# An antibody Fv against an ACT domain-containing protein from Chryseobacterium

Target sequence: MKKEHKEYTITAYTEDCLGLISRINAIFSRRRISMVNFNMGPVETENIRKFVITIRETEESVQKITRQMEKQVDILEVHYHRNPYFTAIEHAS

Starting Fv, with heavy (HC) and light (LC) chains each numbered sequentially: VH: QVQLVQSGAEVKKPGSSVKVSCKASGYGLYYFSINWVRQAPGQGLEWIGQIYPKDGNTNYNAKFQGRVTITVDKSTTTAYMELSSLRSEDTAVYFCAGGFPFTDFKAFSYWGQGTTVTVSS VL: DIQMTQSPSSLSASVGDRVTITCKASQDISKYLAWYQQKPGKAPKFLIYYANWRKWGVPDRFSGSGSGTDFTLTISSLQPEDFATYFCQQAYSLPYTFGQGTKLEIK

All structures and changes in binding described here were predicted, and none was measured.

## CDR-L2 and CDR-H1

The first mutation, LC Trp53Phe, replaced a CDR-L2 indole that lay against target His79 and His81. On this prediction, it would make binding no different, and the starting Fv remained the working design. The phenyl ring kept only His81, while HC Phe102 picked up target Val43. A smaller aromatic apparently sufficed in this setting.

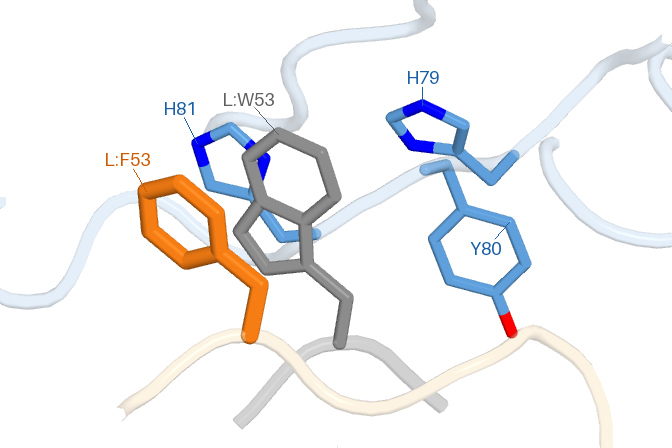
LC Trp53Phe near target His79, Tyr80 and His81, with the old side chain gray, the new one orange and target residues blue. Each close-up shows one of several predicted models, with close polar atoms joined by dashes; the text counts only contacts that most of the models share.

In CDR-H1, a ring resting on target Val73 was changed by HC Tyr27Lys. What followed for predicted binding was enhancement, and the mutation was carried forward. The lysine hydrogen-bonded to the backbone of target Glu70, Gln72 and Ile75. Carbonyl oxygens are often exposed where a helix gives way to a loop, and they probably suited an ammonium group better than a ring.

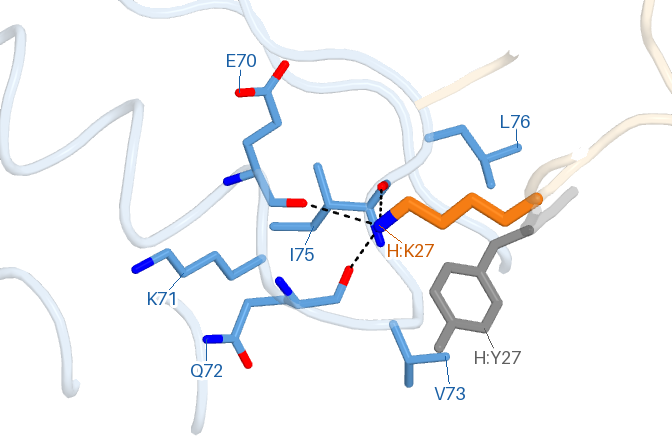
HC Tyr27Lys beside target Glu70, Gln72, Val73 and Ile75.

LC Arg54Lys altered a CDR-L2 residue that formed a salt bridge with target Glu59. Set against the working design, this mutant was a far stronger predicted binder and took its place. Lysine kept the bridge, leaned on target Tyr80 and made a backbone-to-backbone hydrogen bond with it. LC Trp53 gained contact with target Thr11 and a hydrogen bond to His81, and LC Lys55 paired with target Glu70, although LC Trp56 left Tyr80. Since the charge was unchanged, the benefit probably came from a better-seated loop.

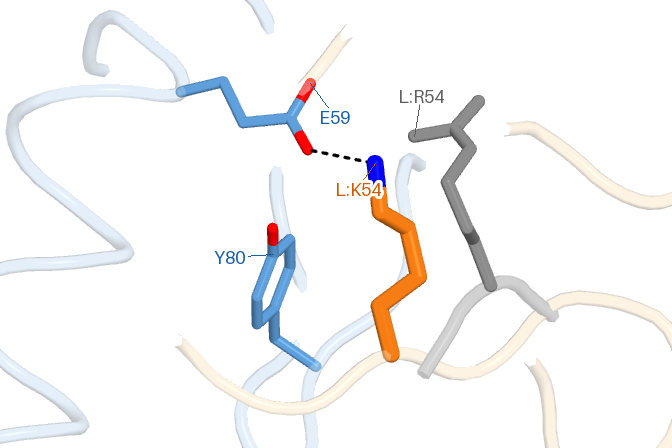
LC Arg54Lys with target Glu59 and Tyr80.

## CDR-H3 and the periphery

HC Thr103Pro removed a CDR-H3 side chain that touched target Tyr13 and Glu77. The mutant performed like the working design in the prediction and was not retained. Proline only grazed target Val43 and Glu44, and HC Tyr110 lost its hydrogen bond to target Glu77, suggesting that these contacts contributed little.

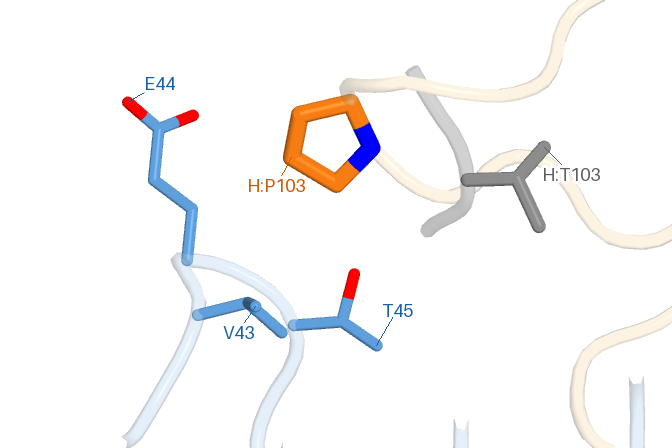
HC Thr103Pro near target Val43, Glu44 and Thr45, with the old binder superposed on the new pose.

LC Asn52Thr affected a CDR-L2 residue that merely brushed target Tyr80 and His81. The model suggested that it left affinity lower than before, so asparagine stayed. Threonine made no lasting contact with the target. So small a loss hardly explained the result, though a β-branched residue may have fitted the turn less well.

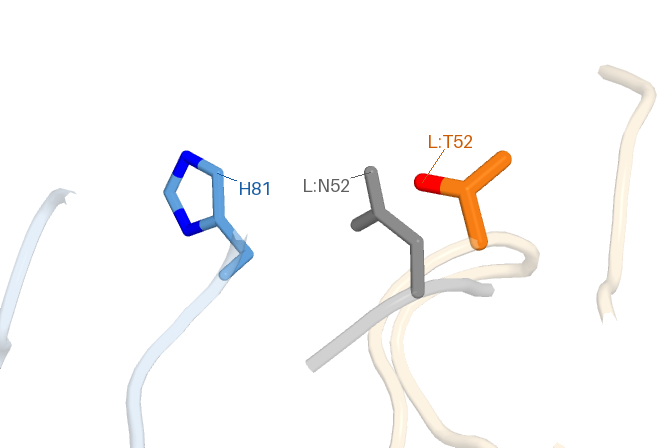
LC Asn52Thr near target His81.

HC Pro101Val changed a CDR-H3 residue with no stable target contact. On this prediction, binding would be weaker, and the mutant was set aside. Valine also stayed clear of the target, but other residues shifted. HC Lys27 and Phe102 lost target Leu76, and HC Tyr31 lost Thr45, despite new contacts with target Val73, Tyr13 and Val43. The rigid proline may have held the neighboring rings in position.

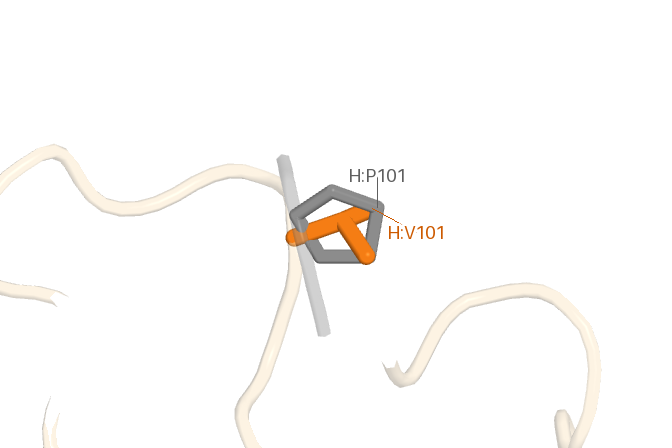
HC Pro101Val, with no target residue near enough to draw.

Next door, HC Phe102Pro exchanged a ring nestled among target Tyr13, Thr45, Ile48 and Leu76. What followed was a large impairment of predicted binding, and phenylalanine was kept. Proline reached only Tyr13, which HC Thr103 no longer touched. This largely hydrophobic patch seemed to need a bulky side chain, although proline may also have distorted the backbone.

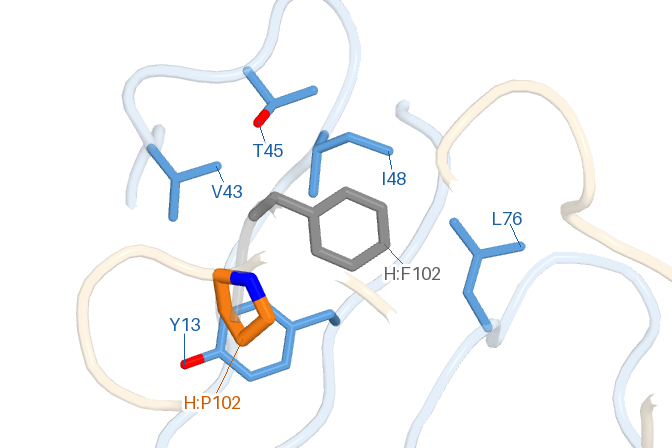
HC Phe102Pro among target Tyr13, Val43, Thr45, Ile48 and Leu76.

HC Pro53Leu lay in CDR-H2, where the proline had no persistent contact with the target. This mutant was a stronger predicted binder than the working design and succeeded it. Leucine made no steady contact either, so the contacts did not explain the gain.

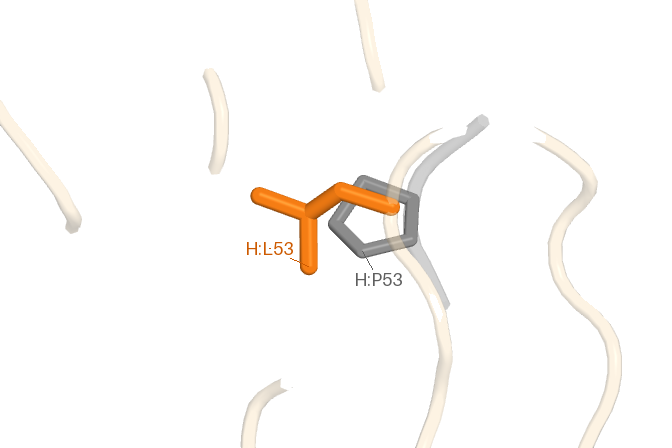
HC Pro53Leu, with no target residue within drawing range.

## Along the target's strands

LC Trp53Thr removed the indole that by now touched target Thr11 and His81 and hydrogen-bonded to the latter. In the prediction, the mutant underperformed the working design by a wide margin and was dropped. Threonine touched His79 and His81 but lost Thr11 and the hydrogen bond, while HC Thr103 regained target Glu77. Given the earlier tolerance of phenylalanine, albeit in the starting Fv, a broad aromatic face was probably what mattered.

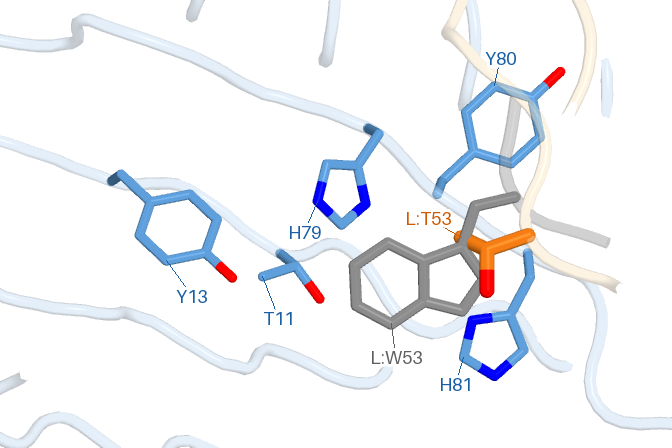
LC Trp53Thr against target Thr11, His79 and His81.

HC Phe100Tyr added a hydroxyl to the CDR-H3 ring lying on target Leu76 and Glu77. The model suggested that affinity stayed where it was, and the working design stood. Tyrosine kept the same neighbors, and its hydroxyl apparently found no useful partner.

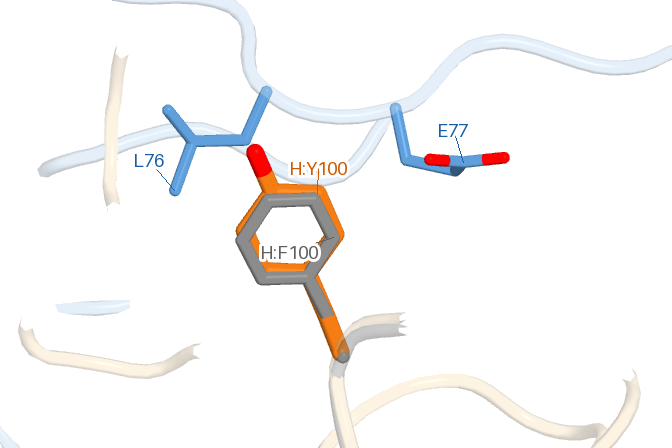
HC Phe100Tyr with target Leu76 and Glu77.

LC Lys54Ser shortened the residue that bridged to target Glu59 and engaged Tyr80. On this prediction, it would make binding no different, and lysine was retained. Serine lost the salt bridge but preserved both the packing and the backbone bond with Tyr80, while LC Trp56 gained target Thr66. The charge pair therefore appeared dispensable.

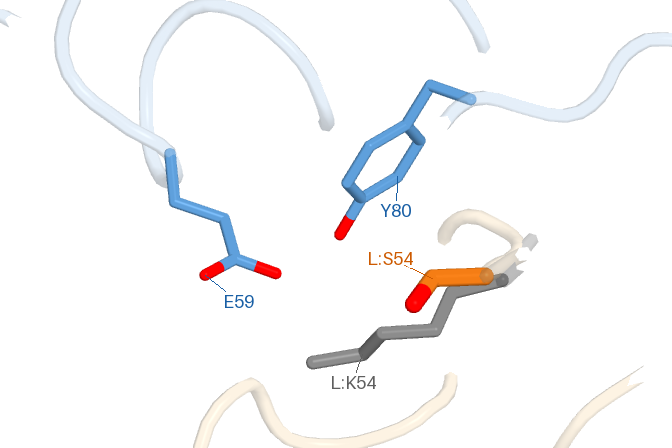
LC Lys54Ser with target Glu59 and Tyr80.

The same lysine, with its links to target Glu59 and Tyr80, was changed back by LC Lys54Arg. What followed for predicted binding was severe impairment, and the reversion was discarded. Arginine scarcely reached either residue. LC Trp53 lost target Thr11 and its bond to His81, and LC Lys55 lost its bridge to Glu70. Gains elsewhere, including the return of LC Trp56 to target Tyr80, did not compensate. The bulky guanidinium group probably prevented the close approach that lysine and serine both allowed.

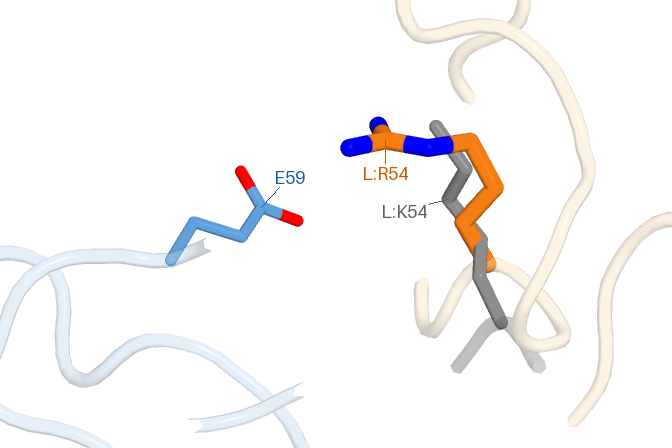
LC Lys54Arg near target Glu59, with the old binder superposed on the new pose.

HC Asp104Val replaced a CDR-H3 residue that formed a salt bridge with target Lys50 and hydrogen-bonded to Tyr13 through both side chain and backbone. The mutant was predicted to be an equivalent binder and was not adopted. Only the backbone bond survived. The carboxylate's interactions may have done little more than repay the cost of shedding its water.

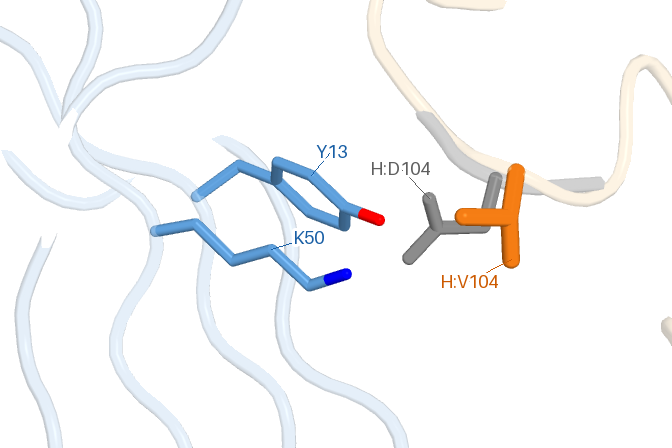
HC Asp104Val beside target Tyr13 and Lys50.

HC Phe105Leu exchanged the adjacent ring, which rested on target His79. In the model it performed like the working design, which was left unchanged. Leucine still covered His79 and HC Thr103 gained target Glu77, while HC Asp104 lost its bonds to target Tyr13 and Lys50. An aliphatic side chain seemed adequate here.

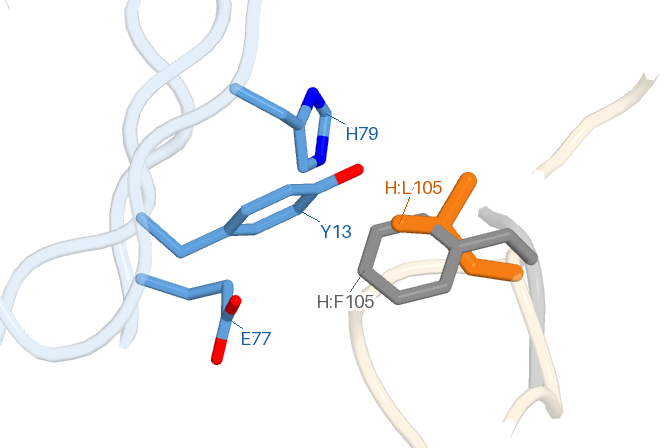
HC Phe105Leu near target Tyr13, Glu77 and His79.

## The helical and strand flanks

LC Trp56Leu removed a CDR-L2 indole that lay on Gln63 and Arg67 of the target helix and hydrogen-bonded to Glu70. The model suggested that this left affinity far lower, so tryptophan stayed. Leucine touched all of these and Thr66, but could not supply the hydrogen bond. LC Lys54 also parted from target Tyr80, and LC Trp53 from Thr11, despite some added HC contacts with target Glu15 and Glu77. The indole probably anchored the whole loop.

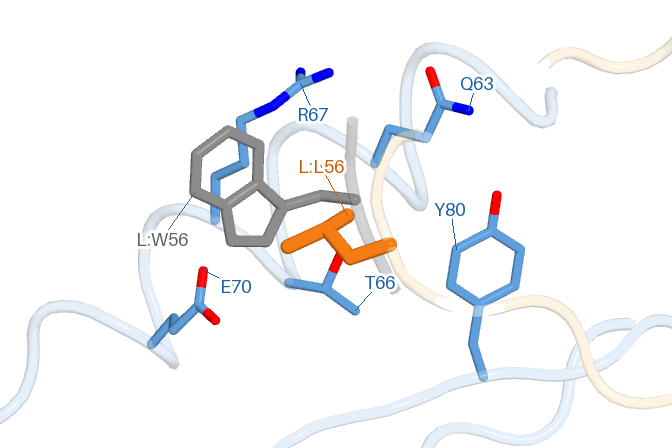
LC Trp56Leu against target Gln63, Thr66, Arg67 and Glu70.

HC Asp104Asn neutralized the aspartate bonded to target Tyr13 and Lys50. On this prediction, binding would be no different, and the mutation was not kept. Asparagine made no steady target contact, while HC Thr103 touched target Glu77 and LC Tyr49 hydrogen-bonded to it. As with valine, the acid appeared optional.

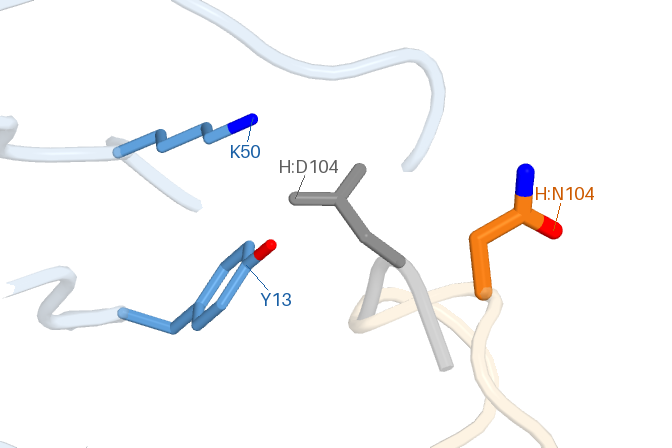
HC Asp104Asn near target Tyr13 and Lys50.

## The assembled interface

The best design combined HC Tyr27Lys/Pro53Leu with LC Arg54Lys. It was predicted to bind far better than the starting Fv, although confidence in its modelled interface was only moderate.

Final sequence: VH: QVQLVQSGAEVKKPGSSVKVSCKASGKGLYYFSINWVRQAPGQGLEWIGQIYLKDGNTNYNAKFQGRVTITVDKSTTTAYMELSSLRSEDTAVYFCAGGFPFTDFKAFSYWGQGTTVTVSS VL: DIQMTQSPSSLSASVGDRVTITCKASQDISKYLAWYQQKPGKAPKFLIYYANWKKWGVPDRFSGSGSGTDFTLTISSLQPEDFATYFCQQAYSLPYTFGQGTKLEIK

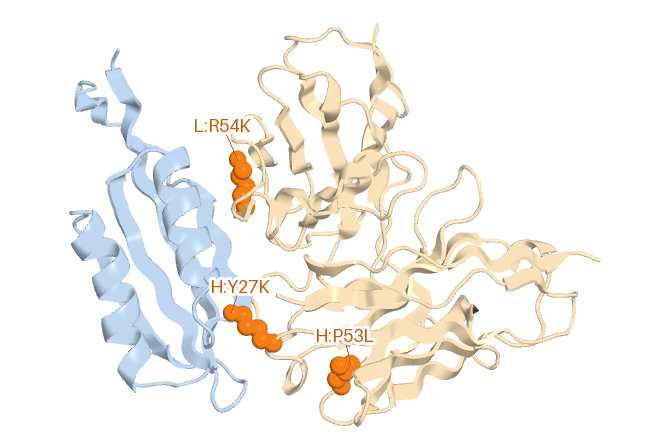
The final complex, with the target pale blue, the binder pale orange and side chains that differ from the start as orange spheres.

On the HC, the predictions favored a large hydrophobic ring at position 102 for the target patch around Tyr13, Ile48 and Leu76, with proline before it at 101. They also favored lysine at 27, facing the backbone of target Glu70, Gln72 and Ile75, and, for unclear reasons, leucine at 53. HC positions 100, 103, 104 and 105 tolerated the substitutions tried.

On the LC, they favored a closely seated CDR-L2: asparagine at 52, an aromatic at 53 over target His81, lysine or serine at 54 to permit backbone pairing with target Tyr80, and tryptophan at 56 against the helix. They argued against arginine at LC 54, threonine at LC 52, valine at HC 101, and small or aliphatic replacements for the rings at HC 102, LC 53 and LC 56. Overall, aromatic packing and backbone hydrogen bonds appeared to matter more than the salt bridges to target Lys50 and Glu59.